# Minibinder variants against a DUF3168 domain-containing protein

The target is a DUF3168 domain-containing protein from Nocardiopsaceae.

Target sequence: MSSSTTPARRPVADIQTALYQRLTAPDADLGAAVYDYVPEPDDASWPYVTIGEAIETPANAHDFLGRDTTLYLNVWSRYRGFAEANAVANQLTALLDHRPAELNVGPGQYVTSVRFEFSQTLRDGEDPRIRRVAIRFRIRTAQT

Starting minibinder sequence: MSEAELSRYRREMYAEMLEEFERRGVADDHLYAWEEAHAAWYHSLFSEETVREAYEEALRRAQ

Predicted structure:
């Protein structure tokens, strides 16, 4: 019981940064632009991925203190069907699912697991040509 | 072994162990200790022996 007076590490920003770095790396071959903000559609490079909102909870893993973060990635496409959005979504999963070593969250912590949970295809209510695939990941981290 | 070779070895071991867990139908809830041990080993905090012990324990609990 050695850390009760130390402010808890808040890894969400570090995780979002690690995701941005992984997805924009030359070897990612994602086929989409990556934004850590919501771009204006007319200014965006299509297709694109936004790194979305995250929910952070204390980890419940046995013998281990850490953080459990749920986070969405959204794929945005204007292609006339879901083929483009699904291709990007499949690549996101290939890059991330069960690949904790590929995410660098900086000194003092590390990623212990990355799990795909589900994805959902959606159409935009205001512009029906826009296709979105929302993908939820669960990411666990530990402190060194 | 080079840094690159060690990193590849560690990633390959992860994939092999995960594939075996999936083949045997081991529930995700049984994998936490193994995931933690492997990540700690990947970052030079634990030994490979610790990872293999956690792996075998996860397999035993699934039976």
């Amino acid at each position: 019981m050695s850390s009760s007076t130390t402010p808890a590490r808040r890894p969400v920003a570090d995780i979002q940064t690690a995701l941005y770095q992984r997805l924009t790396a030359p070897d990612a071959d994602l086929g989409a632009a990556v934004y850590d903000y919501v771009p204006e559609p007319d200014d965006a490079s299509w297709p694109y991925v936004t790194i979305g909102e995250a929910i952070e909870t204390p980890a419940n893993a046995h013998d281990f203190l850490g953080r459990d973060t749920t986070l969405y990635l959204n794929v945005w496409s204007r292609y006339r069907g879901f083929a483009e959005a699904n291709a990007v979504a499949n690549q996101l999963t290939a890059l991330l699912d069960h690949r904790p070593a590929e995410l660098n969250v900086g000194p003092g912590q590390y990623v212990t697991s990355v799990r795909f949970e589900f994805s959902q295809t959606l159409r935009d209510g205001e512009d029906p040509r826009i296709r979105r695939v929302a993908i939820r990941f669960r990411i666990r981290t530990a402190q060194t | 072994m080079s840094e690159a070779e060690l990193s590849r070895y560690r990633r390959e071991m992860y994939a092999e162990m995960l594939e075996e867990f999936e083949r045997r139908g081991v529930a995700d809830d049984h994998l936490y200790a193994w995931e933690e041990a492997h990540a700690a080993w990947y970052h030079s905090l634990f030994s490979e022996e610790t990872v293999r012990e956690a792996y075998e324990e996860a397999l035993r609990r699934a039976q």

All structures here are computer models, and every effect on binding is predicted from them rather than measured.

## Trial 1. E35->D + E36->R

Carrying E35->D + E36->R, the binder forms a modelled complex that appears far less stable than that of the starting design, which remains the running best. On binder helix 2, E35 originally lies against target S113 and forms a salt bridge with target R115, while E36 contacts target F64. The variant cannot be placed reliably. A shorter acid may fail to reach R115, and a new arginine may be repelled by it, but neither effect is isolated.

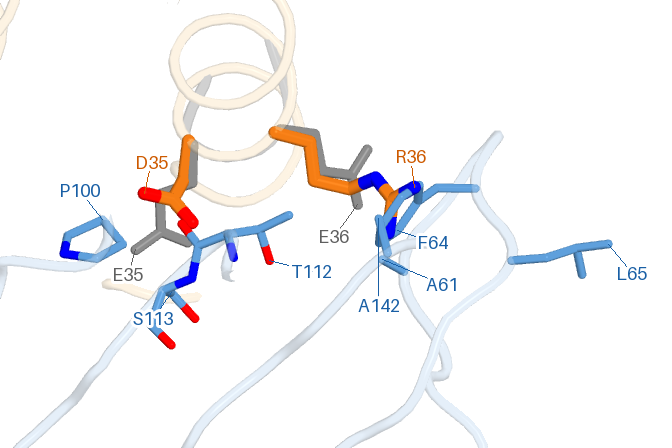
Binder E35->D + E36->R overlaid on the earlier pose near target F64, T112 and S113, with old side chains gray, new ones orange and target residues blue. Only one of the repeated predictions is pictured each time, with dashes for its possible hydrogen bonds; the text follows the consensus of the predictions, so the two can differ.

## Trial 2. D28->E + Y42->K

Given D28->E + Y42->K, the model expects greatly diminished binding. In the running best, these helix 2 residues pair with target R115 and cover target A101, respectively. The variant's position is uncertain. Glutamate keeps the charge but alters its reach, while lysine is plausibly a poorer cover than an aromatic ring for alanine's methyl group.

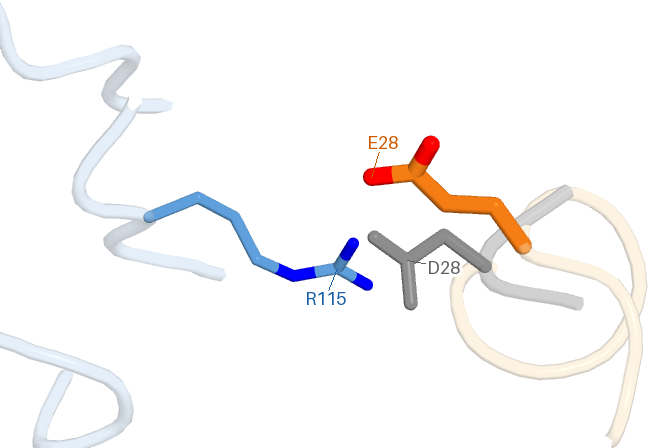
Binder D28->E overlaid on the earlier pose beside target R115.

## Trial 3. L18->D + L45->F

Predicted binding after L18->D + L45->F is sharply reduced. Binder L18, on helix 1, rests against target H98, and binder loop residue L45 against target Y110 and T144. No dependable arrangement emerges for the variant. Putting a charge at a packing site could be costly, as could fitting a rigid ring into leucine's space.

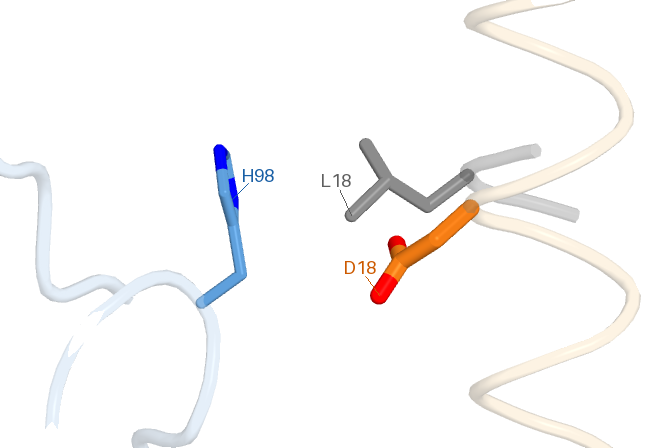
Binder L18->D overlaid on the earlier pose beside target H98.

## Trial 4. D28->A + E35->D

D28->A + E35->D is expected to weaken binding greatly. Both original binder acids form salt bridges with R115, on a target strand, and the variant has no well-defined placement. Removing one carboxylate and shortening the other side chain probably leaves that arginine poorly paired.

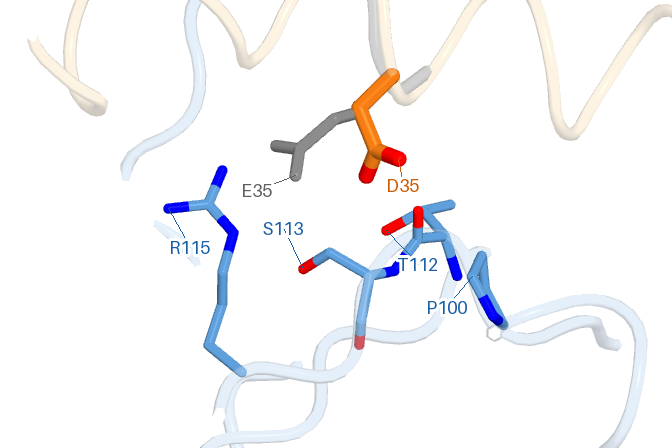
Binder E35->D overlaid on the earlier pose near target T112, S113 and R115.

## Trial 5. Y14->S + A40->D

The Y14->S + A40->D variant is predicted to lose much of its affinity. Binder Y14, on helix 1, lies across target H98 and P100, whereas binder A40 only grazes target Y110. The new contacts cannot be assigned. Serine lacks the ring's broad packing surface, and aspartate brings charge to the interface edge; either could contribute.

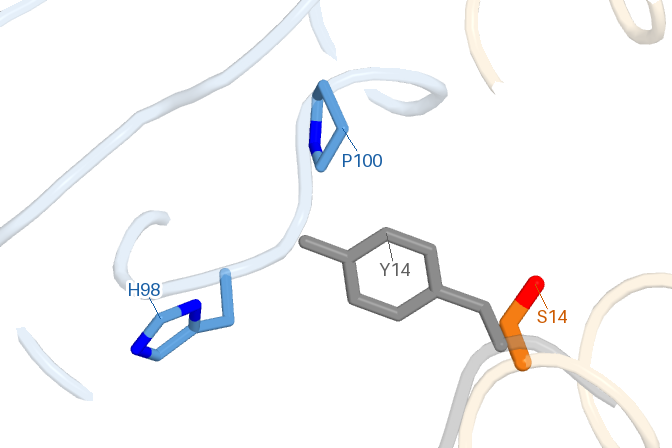
Binder Y14->S overlaid on the earlier pose near target H98 and P100.

## Trial 6. D28->W + E35->Y

Carrying D28->W + E35->Y, the modelled complex appears far less stable than the running best. Both acidic partners of target R115 become bulky aromatics, and no convincing binding mode results. Rings can stack on arginine, but here they seem unable to stand in for the two carboxylates.

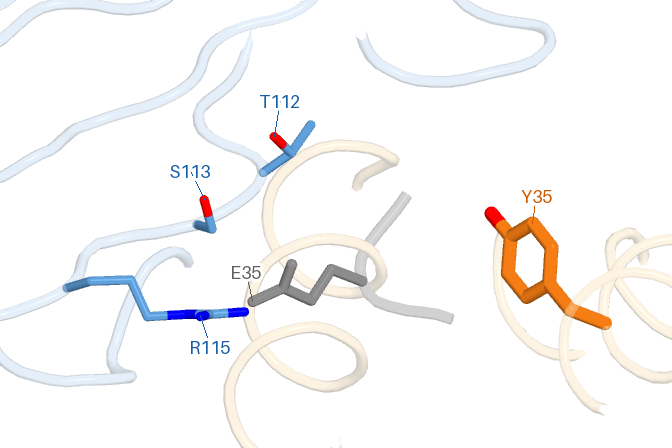
Binder E35->Y overlaid on the earlier pose near target T112, S113 and R115.

## Trial 7. E35->Y + A39->P

Given E35->Y + A39->P, the model expects much poorer binding. Binder E35 engages target S113 and R115, and one helical turn along, binder A39 fits against target Y110 and T112. The variant's interface is unresolved. Tyrosine removes a charge, and proline, which lacks a backbone amide hydrogen, may distort helix 2 where it meets the target.

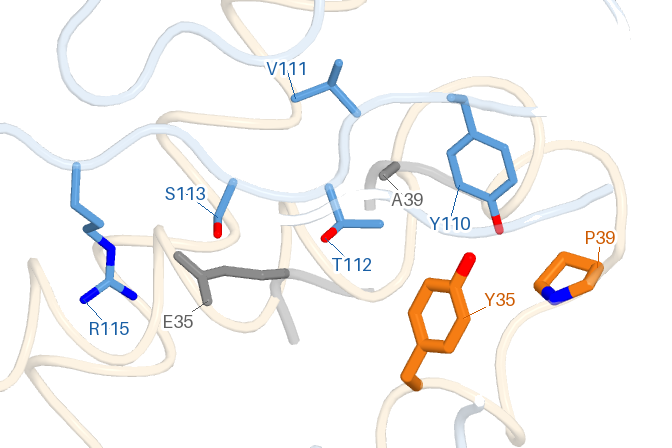
Binder E35->Y + A39->P overlaid on the earlier pose near target Y110, T112, S113 and R115.

## Trial 8. S7->A + E22->R

Predicted binding after S7->A + E22->R is greatly improved, and both edits enter the running best. Neither helix 1 position has a steady target contact beforehand. Afterwards binder A7 still has none, and binder R22 only brushes target H98, so these contacts do not explain the gain. Alanine may stabilize the helix, or the charge reversal may improve the electrostatics, but the two are not tested separately.

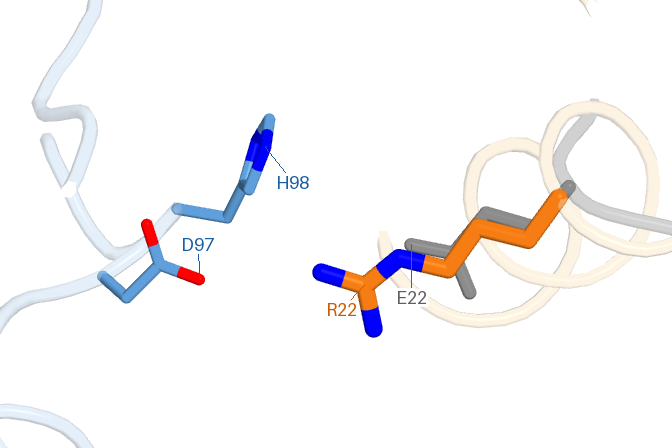
Binder E22->R near target D97 and H98.

## Trial 9. R11->L + A33->G

R11->L + A33->G is expected to weaken binding severely. Binder R11, on helix 1, forms a salt bridge with target E102, while binder A33 has no persistent target partner. The variant cannot be positioned with confidence. Leucine gives up the ion pair and glycine may loosen helix 2, but this trial alone cannot say which matters.

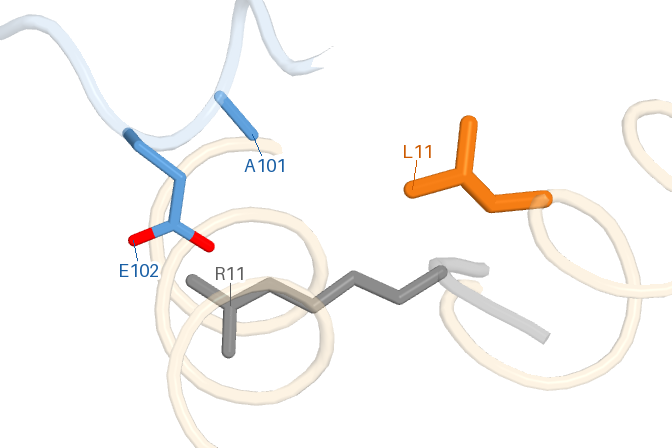
Binder R11->L overlaid on the earlier pose near target A101 and E102.

## Trial 10. L31->H + E35->L

The L31->H + E35->L variant is predicted to have far lower affinity than the running best. Binder L31 lightly touches target R115, the salt-bridge partner of binder E35. No reliable geometry is found after the edits. Leucine cannot supply E35's charge, a plausible cause of the loss, although the more polar histidine may share responsibility.

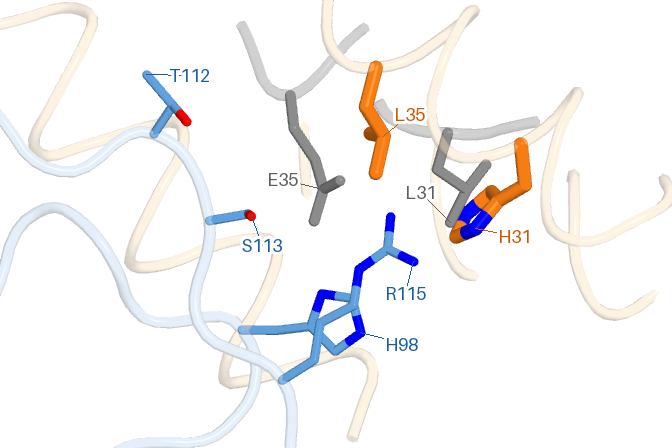
Binder L31->H + E35->L overlaid on the earlier pose near target H98, S113 and R115.

## Trial 11. R11->Y + D29->A

Carrying R11->Y + D29->A, the computed complex appears much less stable than the running best. Beforehand, binder R11 pairs with target E102 and binder D29 skims target R115; the contacts afterwards are uncertain. Tyrosine may fit poorly at position 11, or removing an acid near R115 may weaken a longer-range attraction.

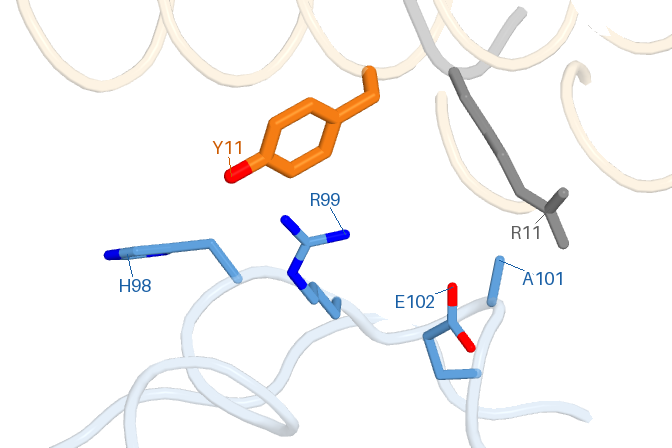
Binder R11->Y near target H98, R99, A101 and E102.

## Trial 12. L31->R + L45->A

Given L31->R + L45->A, the model expects a steep fall in binding. Binder L31 borders target R115, and binder L45 sits against target Y110 and T144. The variant settles into no clear orientation. The added arginine could repel R115, and alanine is probably too small to reproduce the loop leucine's packing.

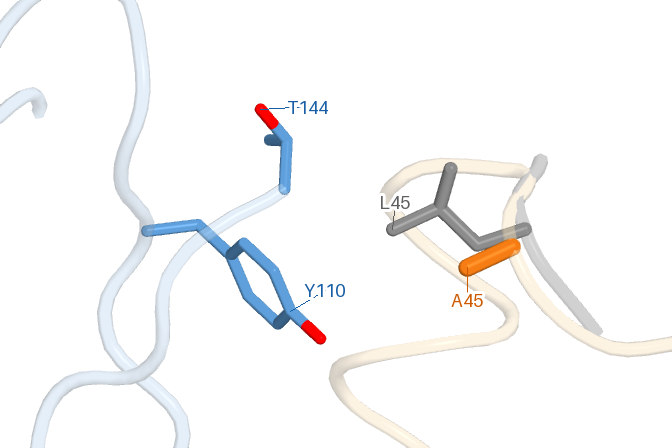
Binder L45->A overlaid on the earlier pose near target Y110 and T144.

## Trial 13. R22->W + H43->N

Predicted binding after R22->W + H43->N is greatly reduced. Binder W22 presses against target H98, which R22 only brushes, and binder N43 keeps the contact that H43 makes with target Y110. Elsewhere, binder E35 loses its packing against target S113. The edits may shift helix 2 unfavorably, suggesting that closer contact at one site need not improve the whole interface.

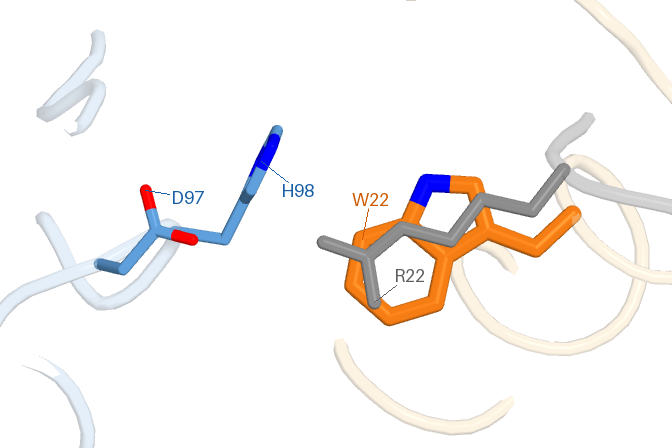
Binder R22->W near target D97 and H98.

## Trial 14. H30->D + E49->S

H30->D + E49->S is expected to weaken binding greatly. Neither binder position, on helices 2 and 3 respectively, steadily contacts the target before or after. However, binder D28 trades its packing and backbone hydrogen bond with target R115 for a salt bridge, while binder L31 and Y32 gain packing against target R115 and S113, respectively. These mixed changes do not clearly explain the loss, which may reflect an indirect effect on how helix 2 sits.

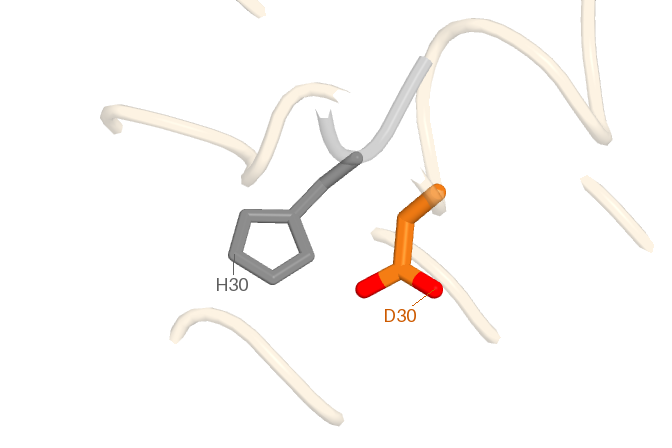
Binder H30->D, with no target residue near enough to draw.

## Trial 15. Y14->K + L18->T

The Y14->K + L18->T variant is predicted to suffer a large loss of affinity. In the running best, binder Y14 hydrogen-bonds to target H98 and covers both it and target P100, while binder L18 also leans on H98. The variant yields no trustworthy placement. Lysine lacks the flat ring, and threonine is smaller and less helix-favoring than leucine, so together they probably undo this patch.

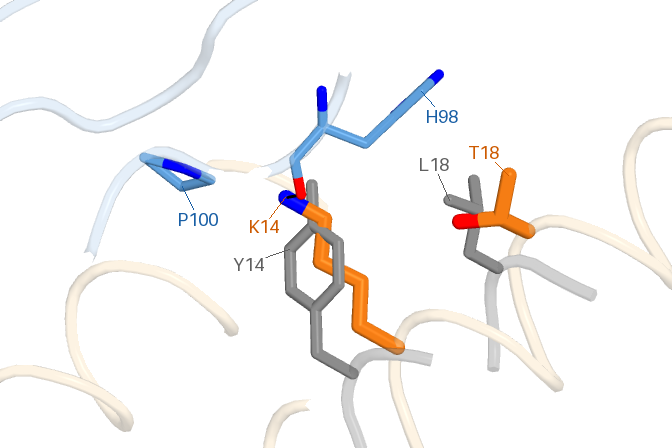
Binder Y14->K + L18->T near target H98 and P100.

## Trial 16. R11->L + F46->V

Carrying R11->L + F46->V, the modelled complex appears far more stable than the running best, and both edits are kept. Binder position 11 exchanges its salt bridge with target E102 for a glancing contact with target A101. Binder loop position 46 has no steady target contact with either side chain, so the contacts leave the gain unexplained.

Trial 9 makes the same R11->L edit on the same background, so the opposite outcomes trace to the accompanying edits, A33->G and F46->V. The salt bridge seems dispensable here, though whether leucine itself helps is unknown.

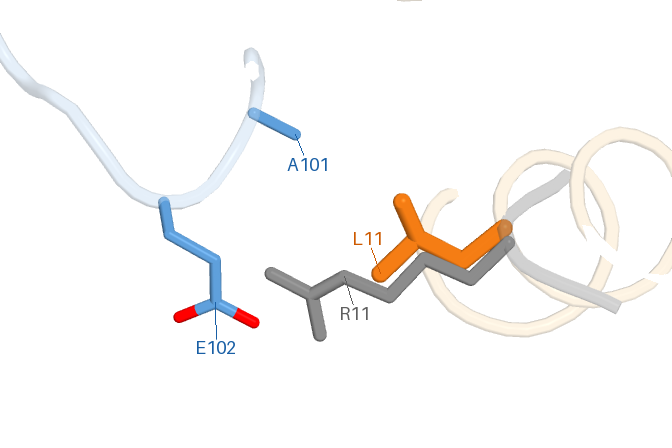
Binder R11->L near target A101 and E102.

## The overall best design and what the target favors

The highest-ranked variant carries S7->A + R11->L + E22->R + F46->V. It is predicted to bind far better than the starting design, and its interface is modelled with confidence.

Final sequence: MSEAELARYRLEMYAEMLEEFRRRGVADDHLYAWEEAHAAWYHSLVSEETVREAYEEALRRAQ

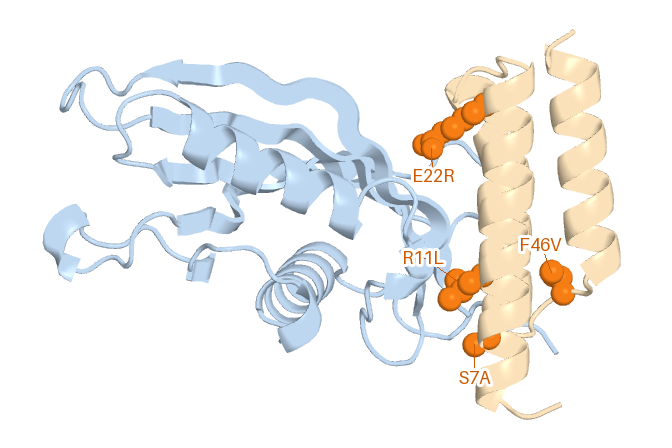
The whole final complex, with the target pale blue, the binder pale orange and the side chains that differ from the start as orange spheres.

The predictions favor a binder that lays helix 2 against the target's strand residues. Around target R115, this means acids at binder positions 28 and 35: D28 supplies packing and a backbone hydrogen bond, and E35 forms the salt bridge while resting on target S113. Binder Y32 adds a hydrogen bond to R115 and packs against both it and target R140. Further along, binder E36 meets target T112, a small A39 fits against target Y110 and T112, and binder H43 also contacts Y110.

Aromatic and aliphatic side chains complete the modelled interface. Binder Y14 and L18 cover target H98, with Y14 extending to target P100; binder Y42 covers target A101; and binder L45 spans target Y110 and T144.

The predictions disfavor variants that shorten or neutralize binder E35, put charged or small residues at binder positions 14, 18, 42 or 45, or introduce proline or glycine into helix 2. Because all edits come in pairs, these single-position preferences remain inferences. Both predicted gains come from leaving the main packing residues in place and changing positions at the rim of the interface or away from it.